The surface this binder covered, on an HPr domain-containing protein from Lentisphaerae bacterium RIFOXYA12_FULL_48_11, was a patch of helices and neighbouring loops, together with the target's C-terminal tail. It offered a mix of aliphatic, polar and charged side chains. The binder was an 82-residue minibinder with two helices joined by a loop. Every structure and outcome here was computed, and no affinity was measured.

The target sequence: MTRTNLEICSKEITQRMVCQIPGELSVENSALIAKIANNSNSRVTIESEGSTYTAHSILKLLSIDIAKGDLVIISACGEDAEETVRSIGVLLMEGVSGYLHSDSCQPSLV

The starting binder: SAARFARFMAALRELMSKIGAAFEKSKRRIQDLKEVYGLSDKEAEEAMKELNKRMERTLPFALDVFLEQQMKEAEAEEKANQ

Predicted starting complex, target first:
């Protein structure tokens, strides 16, 4: 049984953003990313090292094997794709800041 | 169905395992800061308190996000079967 929205994006806006990740995703950031994707009118994916992961599942986001400094590609297809990609890109690059965590994100300015 | 429930329970167990592993990693970092980099006992205690507060906020939020996605997947599967 196959779900349709990931494979078909006719007449909808597609947006992509390349993000440099300062460290692995925190649980809080992964949850926030999934929440944004789930509240959007877009299908959102993250591509890392040739593998593609849905951004709509916190479990999948926690499974992404990201090394510090890796580049990932966020893609969204839908009515609010640009807004969604921008919001998630900020979370991917900025992360959760805290004086105990070495996995805080630092933005890559473009 | 029983198969869908089994998949849900497996996914939930995996989620809880990954969240637990992430917070255990943070606890080990606090210990490393204390033992290797000279963080005081008082500083380590305060850091542990902050970590616990983050876990208390984060766990229910992460679970809610997971459950919301599980419900959407179940609804989509139900529609596809009609």
């Amino acid at each position: 049984m196959t779900r349709t929205n990931l494979e078909i994006c006719s007449k909808e806006i597609t947006q992509r953003m390349v993000c440099q990740i300062p460290g692995e995703l925190s649980v809080e950031n992964s949850a926030l990313i999934a929440k944004i994707a789930n509240n959007s009118n877009s299908r959102v994916t993250i591509e890392s090292e040739g593998s593609t992961y849905t951004a709509h599942s916190i479990l999948k986001l926690l499974s992404i094997d990201i090394a510090k400094g890796d580049l990932v590609i966020i893609s969204a297809c839908g009515e609010d794709a640009e807004e969604t990609v921008r919001s998630i890109g900020v979370l991917l690059m900025e992360g959760v800041s805290g004086y105990l965590h070495s996995d805080s994100c630092q933005p890559s300015l473009v | 169905s029983a198969a869908r429930f089994a998949r849900f329970m497996a996914a939930l167990r995996e989620l809880m395992s990954k969240i637990g592993a992430a917070f255990e990693k943070s606890k080990r970092r606090i210990q490393d800061l204390k033992e290797v980099y000279g963080l005081s006992d008082k500083e380590a205690e305060e850091a542990m308190k902050e970590l616990n507060k983050r876990m208390e906020r984060t766990l229910p939020f992460a679970l809610d996000v997971f459950l919301e996605q599980q419900m959407k997947e179940a609804e989509a599967e139900e529609k596809a079967n009609q």

Each round was compared with the parent sequence, meaning the best design up to that point.

Round 1 made the edit T58V in the binder's second helix. The starting design had no reliable modelled pose, so Thr58 could not be assigned any contacts. T58V improved predicted binding and was carried forward. The complex now had a defined arrangement, with Val58 resting against the target's Val27 and Glu28. Valine has nearly the shape of threonine, with a methyl in place of the hydroxyl, so the likely benefit was a fully nonpolar surface facing Val27 and the carbon stem of Glu28.

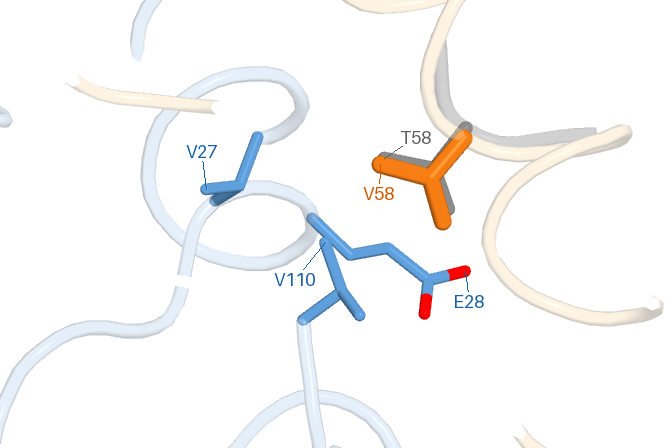
T58V beside target Val27, Glu28 and Val110, with the old side chain in gray, the new one in orange and the target's residues in blue. Throughout, dashed lines are the polar contacts of just the one model drawn; the text goes by what most predictions agree on, which may be fewer bonds.

Round 2 tried I19F in the first helix, where Ile19 lay against the target's Val27. What I19F did to predicted binding was weaken it, and the parent sequence stayed as it was. The variant no longer settled into a trustworthy pose, leaving no new contacts to inspect. A rigid aromatic ring was plausibly too bulky for the space that isoleucine occupied.

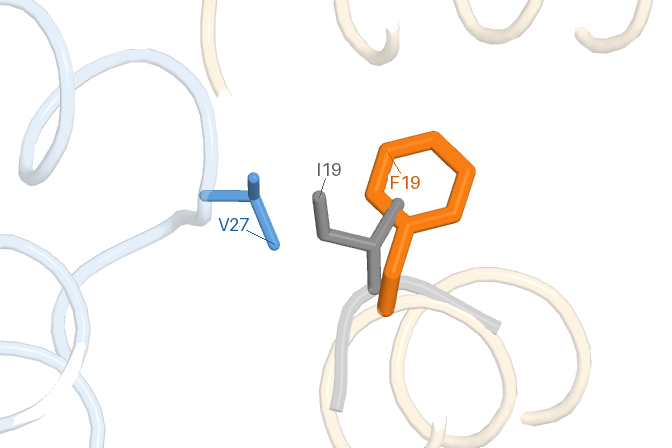
I19F beside target Val27.

Round 3 tested S26G, further along the first helix, where Ser26 only grazed the target's Leu109 and Val110. Relative to the parent sequence, the variant did essentially nothing to computed binding and was not kept. Gly26 had no lasting contact with the target. The serine had probably contributed little, and glycine's usual cost to helix stability did not show in the result.

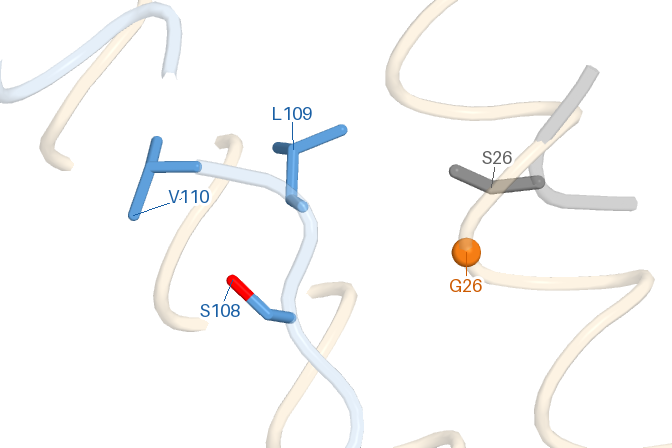
S26G with target Ser108, Leu109 and Val110.

Round 4 brought Q69E to the second helix, where Gln69 leaned on the target's Ser57. Introduced into the parent sequence, Q69E produced a large gain in predicted binding and was carried forward. Glu69 kept the Ser57 contact and added hydrogen bonds to the target's Asn38 and the backbone of its Ile58. The two side chains are almost the same size, which pointed to chemistry as the cause. Ile58 sat where a loop gave way to a helix, and such places often expose backbone NH groups that suit a negatively charged acceptor.

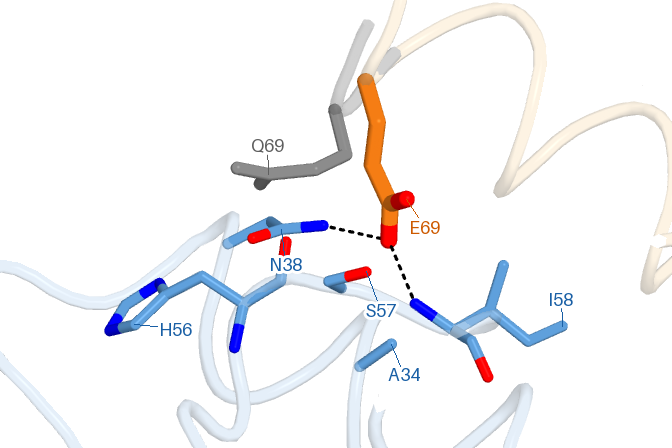
Q69E among target Ala34, Asn38, His56, Ser57 and Ile58.

Round 5 examined K25N in the first helix, where Lys25 formed a salt bridge with the target's Glu24. K25N yielded a binder expected to grip the target about as firmly as the parent sequence, and it was set aside. Asn25 made no consistent contact, so the salt bridge had gone at no evident cost. Exposed ion pairs often add little because water solvates both partners well, which may have been the case here.

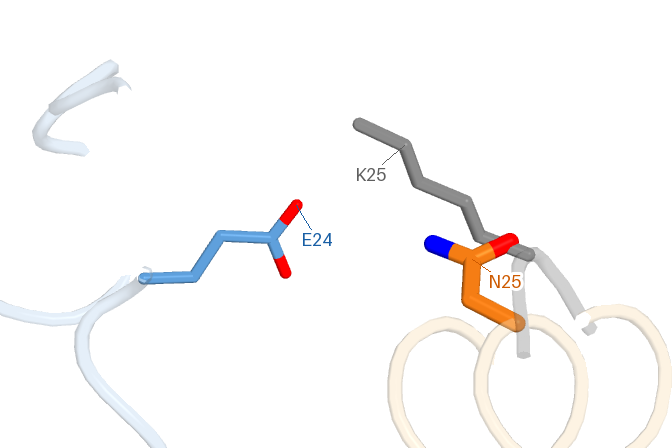
K25N beside target Glu24.

Round 6 tried K18Y, also in the first helix. Lys18 lay against the target's Leu62 and hydrogen-bonded to its Ser63. K18Y had no real effect on predicted binding, so lysine stayed. Tyr18 lost the hydrogen bond but spread across the target's Leu59, Leu62 and Ser63. The broader packing may have offset the loss, or the hydrogen bond may have been worth little to begin with.

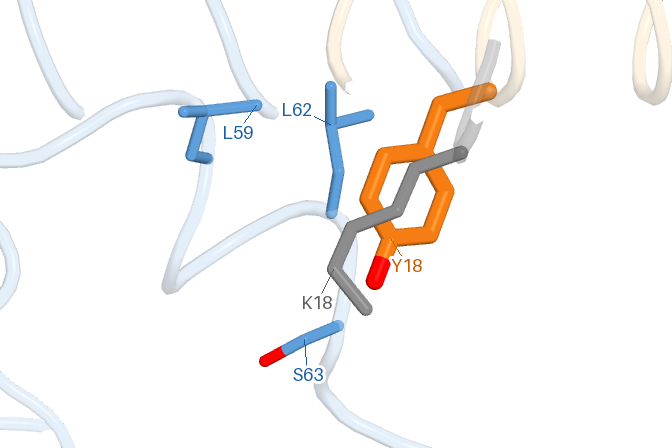
K18Y with target Leu59, Leu62 and Ser63.

Round 7 made the edit A11V early in the first helix, where Ala11 just brushed the target's Leu59. What A11V did to modelled binding was leave it about as it was, and the edit was dropped. Val11 still only skimmed Leu59. Elsewhere, binder Lys18 traded its Ser63 hydrogen bond for packing against Leu59 and Ser63, binder Arg54 gained a hydrogen bond to the backbone of target Val110, and binder Leu15 lost contact with target Ile58 and Leu59. These shifts apparently balanced out.

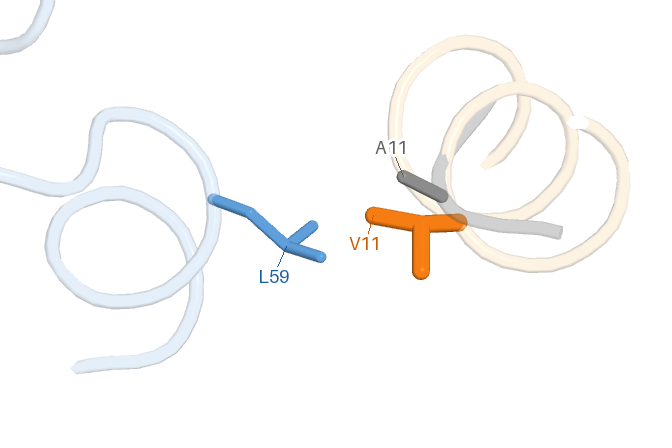
A11V beside target Leu59.

Round 8 tested I19L, returning to the isoleucine that touched the target's Val27. Relative to the parent sequence, the variant reduced predicted binding and was rejected. Leu19 still reached Val27, while binder Leu15 lost its contact with target Ile58, although that contact had also vanished without penalty in round 7. With both leucine and phenylalanine faring worse, the position seemed to prefer the particular shape of isoleucine, which branches close to the backbone. Being hydrophobic was not sufficient.

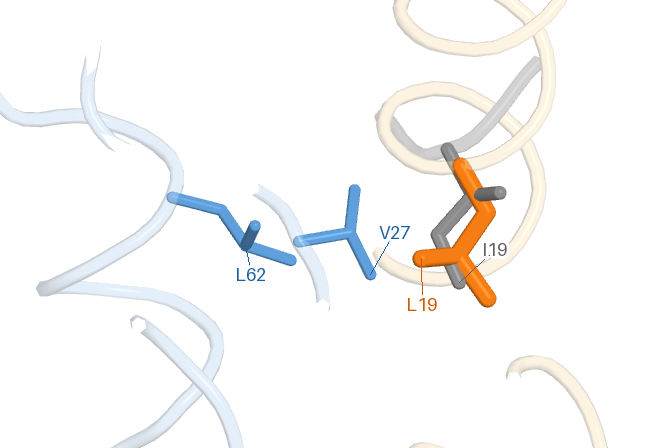
I19L with target Val27 and Leu62.

Round 9 used K25E to reverse the charge of the lysine paired with the target's Glu24. Introduced into the parent sequence, K25E produced no net change in computed binding and was not retained. Glu25 had no stable partner on the target. Since neither removing nor reversing the charge mattered, this salt bridge was probably incidental to the interface.

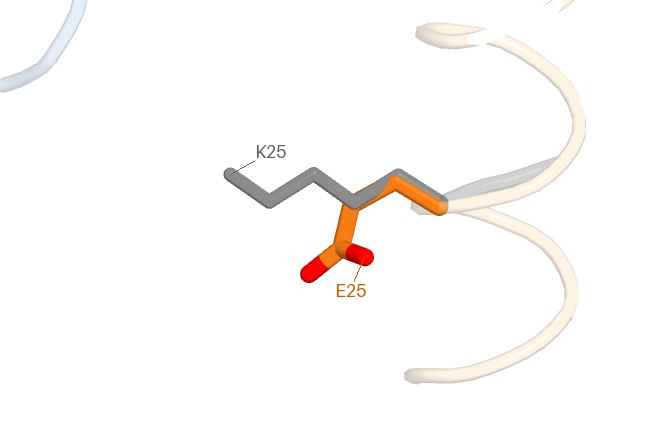
K25E, with the old binder laid onto the new pose and no target residue near enough to draw.

Round 10 tried E69N. Glu69 touched the target's Ser57 and hydrogen-bonded to its Asn38 and the backbone of its Ile58. E69N yielded a binder predicted to grip the target far less firmly, so glutamate stayed. Asn69 still touched Ser57 and found the backbone of target His56, but both original hydrogen bonds were gone. Binder Leu15 and Phe66 also lost contact with Ile58 and Leu59, respectively, and Lys18 exchanged its hydrogen bond for packing against Leu59 and Ser63. Asparagine is both shorter and neutral. Because glutamine had the length and still did poorly, the charged carboxylate looked important, probably along with the reach to place it.

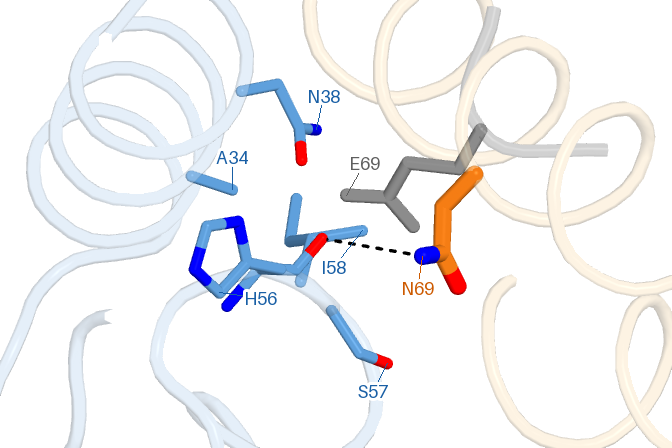
E69N among target Ala34, Asn38, His56, Ser57 and Ile58.

Round 11 tested K18N, replacing the lysine that met the target's Leu62 and Ser63. K18N weakened predicted binding and was discarded. Asn18 kept the Leu62 contact but made no hydrogen bond to Ser63. Unlike tyrosine, it added no packing in exchange, though that difference alone did not establish the cause.

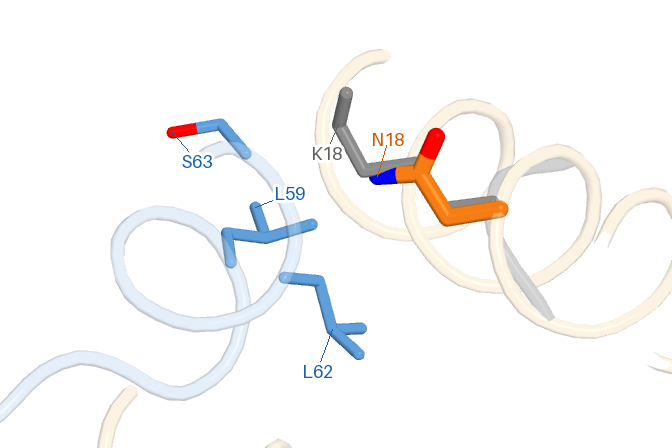
K18N with target Leu59, Leu62 and Ser63.

Round 12 made the edit F66W in the second helix, where Phe66 sat against the target's Ile58 and Leu59. What F66W did to modelled binding was weaken it, and phenylalanine was retained. Trp66 touched Ile58 but not Leu59, while binder Leu15 came away from Ile58 and binder Lys18 picked up Leu59. The larger indole probably fitted this hydrophobic cluster less well and disturbed its neighbours.

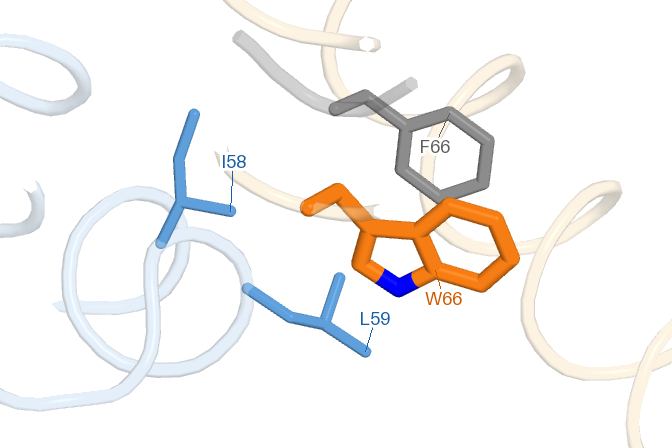
F66W beside target Ile58 and Leu59.

Round 13 combined two edits, F23Y+L39M. Neither Phe23 in the first helix nor Leu39 in the connecting loop had a persistent target contact. Relative to the parent sequence, the variant improved predicted binding, and both edits were carried forward. Tyr23 lightly touched the target's Val110, and Met39 remained out of contact. So small a change in contacts did not explain the gain, and since neither edit was tried alone, neither could take the credit.

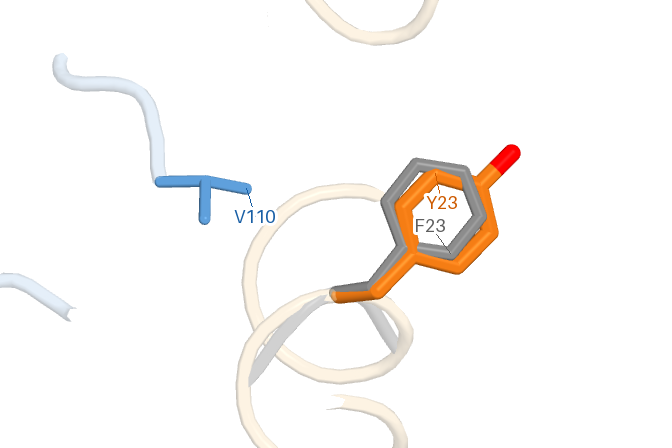
F23Y near target Val110, with the old binder laid onto the new pose.

Round 14 paired R29H+L33V, both late in the first helix. Arg29 grazed the target's Ser108, and Leu33 had no regular contact. Introduced into the parent sequence, the pair produced no net change in predicted binding and was left out. Neither His29 nor Val33 engaged the target, consistent with both positions lying outside the working interface.

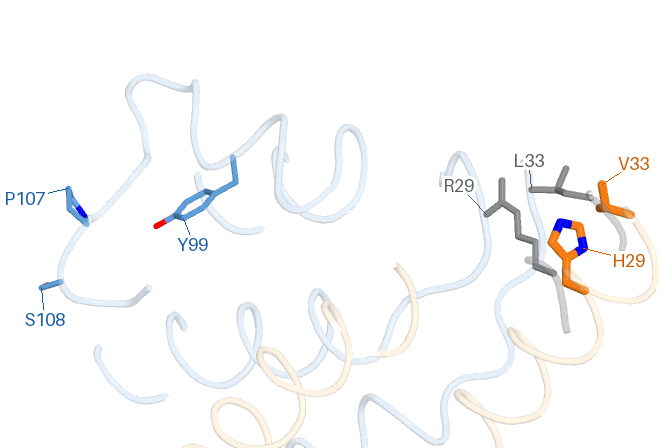
R29H+L33V with target Tyr99, Pro107 and Ser108.

Round 15 tried K18D, with Lys18 still resting on the target's Leu62 and hydrogen-bonded to its Ser63. K18D yielded a binder expected to hold the target about as firmly as the parent sequence, and it was not adopted. Asp18 kept only the Leu62 contact, just as asparagine had, so losing the hydrogen bond could not by itself account for round 11. Here binder Arg29 and Ile30 gained contacts with target Leu109 and Pro107, respectively, which may have compensated. The parent sequence had also changed between those rounds, so the comparison was imperfect.

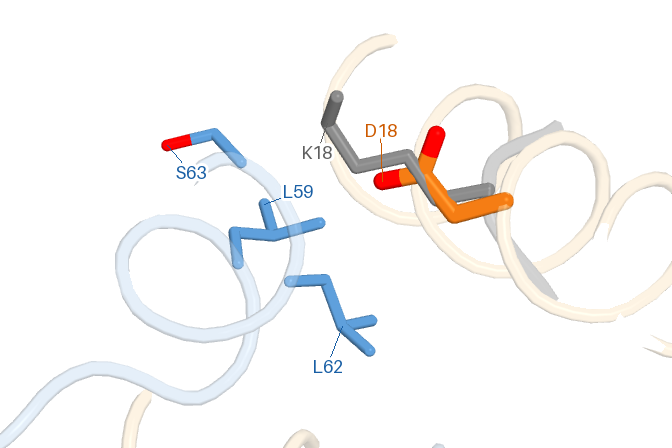
K18D with target Leu59, Leu62 and Ser63.

Round 16 tested F61L in the second helix, where Phe61 covered the target's Ala31, Leu32 and Lys35. F61L had no appreciable effect on computed binding and was not kept. Leu61 held on to Ala31 and Leu32 but missed Lys35. At the target's tail, binder Tyr23 settled against Val110, Ser26 hydrogen-bonded to the Leu109 backbone and Arg29 met Leu109. Meanwhile, binder Phe66 and Glu69 lost their packing against Leu59 and Ile58, respectively. A smaller hydrophobic residue seemed adequate, perhaps helped by this redistribution.

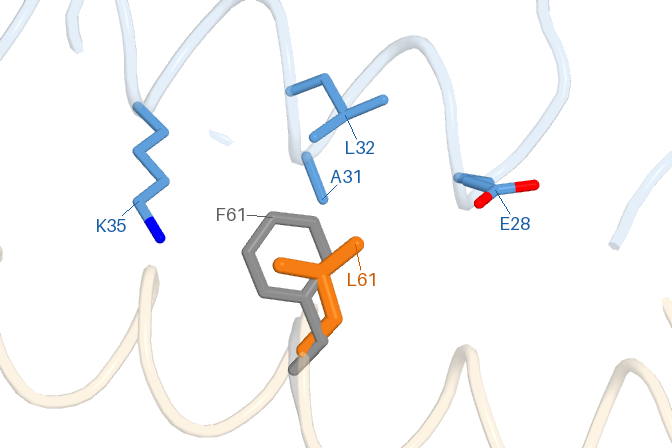
F61L with target Glu28, Ala31, Leu32 and Lys35.

The best design overall was the one from round 13, carrying T58V+Q69E+F23Y+L39M. Its predicted binding was far better than that of the start, and its interface was modelled with confidence.

The final sequence: SAARFARFMAALRELMSKIGAAYEKSKRRIQDLKEVYGMSDKEAEEAMKELNKRMERVLPFALDVFLEEQMKEAEAEEKANQ

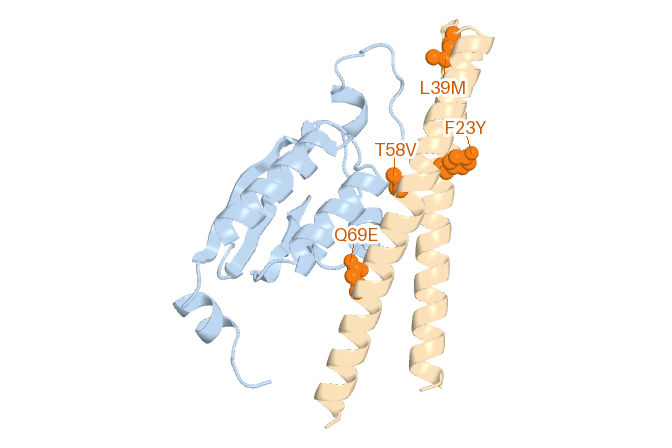
The whole final complex, with the target in pale blue, the binder in pale orange and the side chains that differ from the start as orange spheres.

What the predictions favored most clearly was glutamate at binder position 69, within hydrogen-bonding reach of the target's Asn38 and Ile58 backbone. They also favored closely fitted hydrophobic side chains, with binder Val58 and Ile19 around target Val27, and binder Phe66 against target Ile58 and Leu59. Position 61 accepted either phenylalanine or leucine over target Ala31 and Leu32. Tyr23 and Met39 were favored as a pair, for reasons that stayed unclear. Binder Leu15, Leu51, Met55 and Val65 supplied further nonpolar contacts, and Arg57 paired with target Glu28, but none of these was varied.

The predictions were largely indifferent to the edits at binder positions 11, 25, 26, 29 and 33, and position 18 tolerated lysine, tyrosine or aspartate, though not asparagine. They argued against a neutral amide at 69, threonine at 58, leucine or phenylalanine at 19, and tryptophan at 66. On this surface, modelled binding depended more on a well-placed carboxylate and the shape of the nonpolar side chains than on added bulk.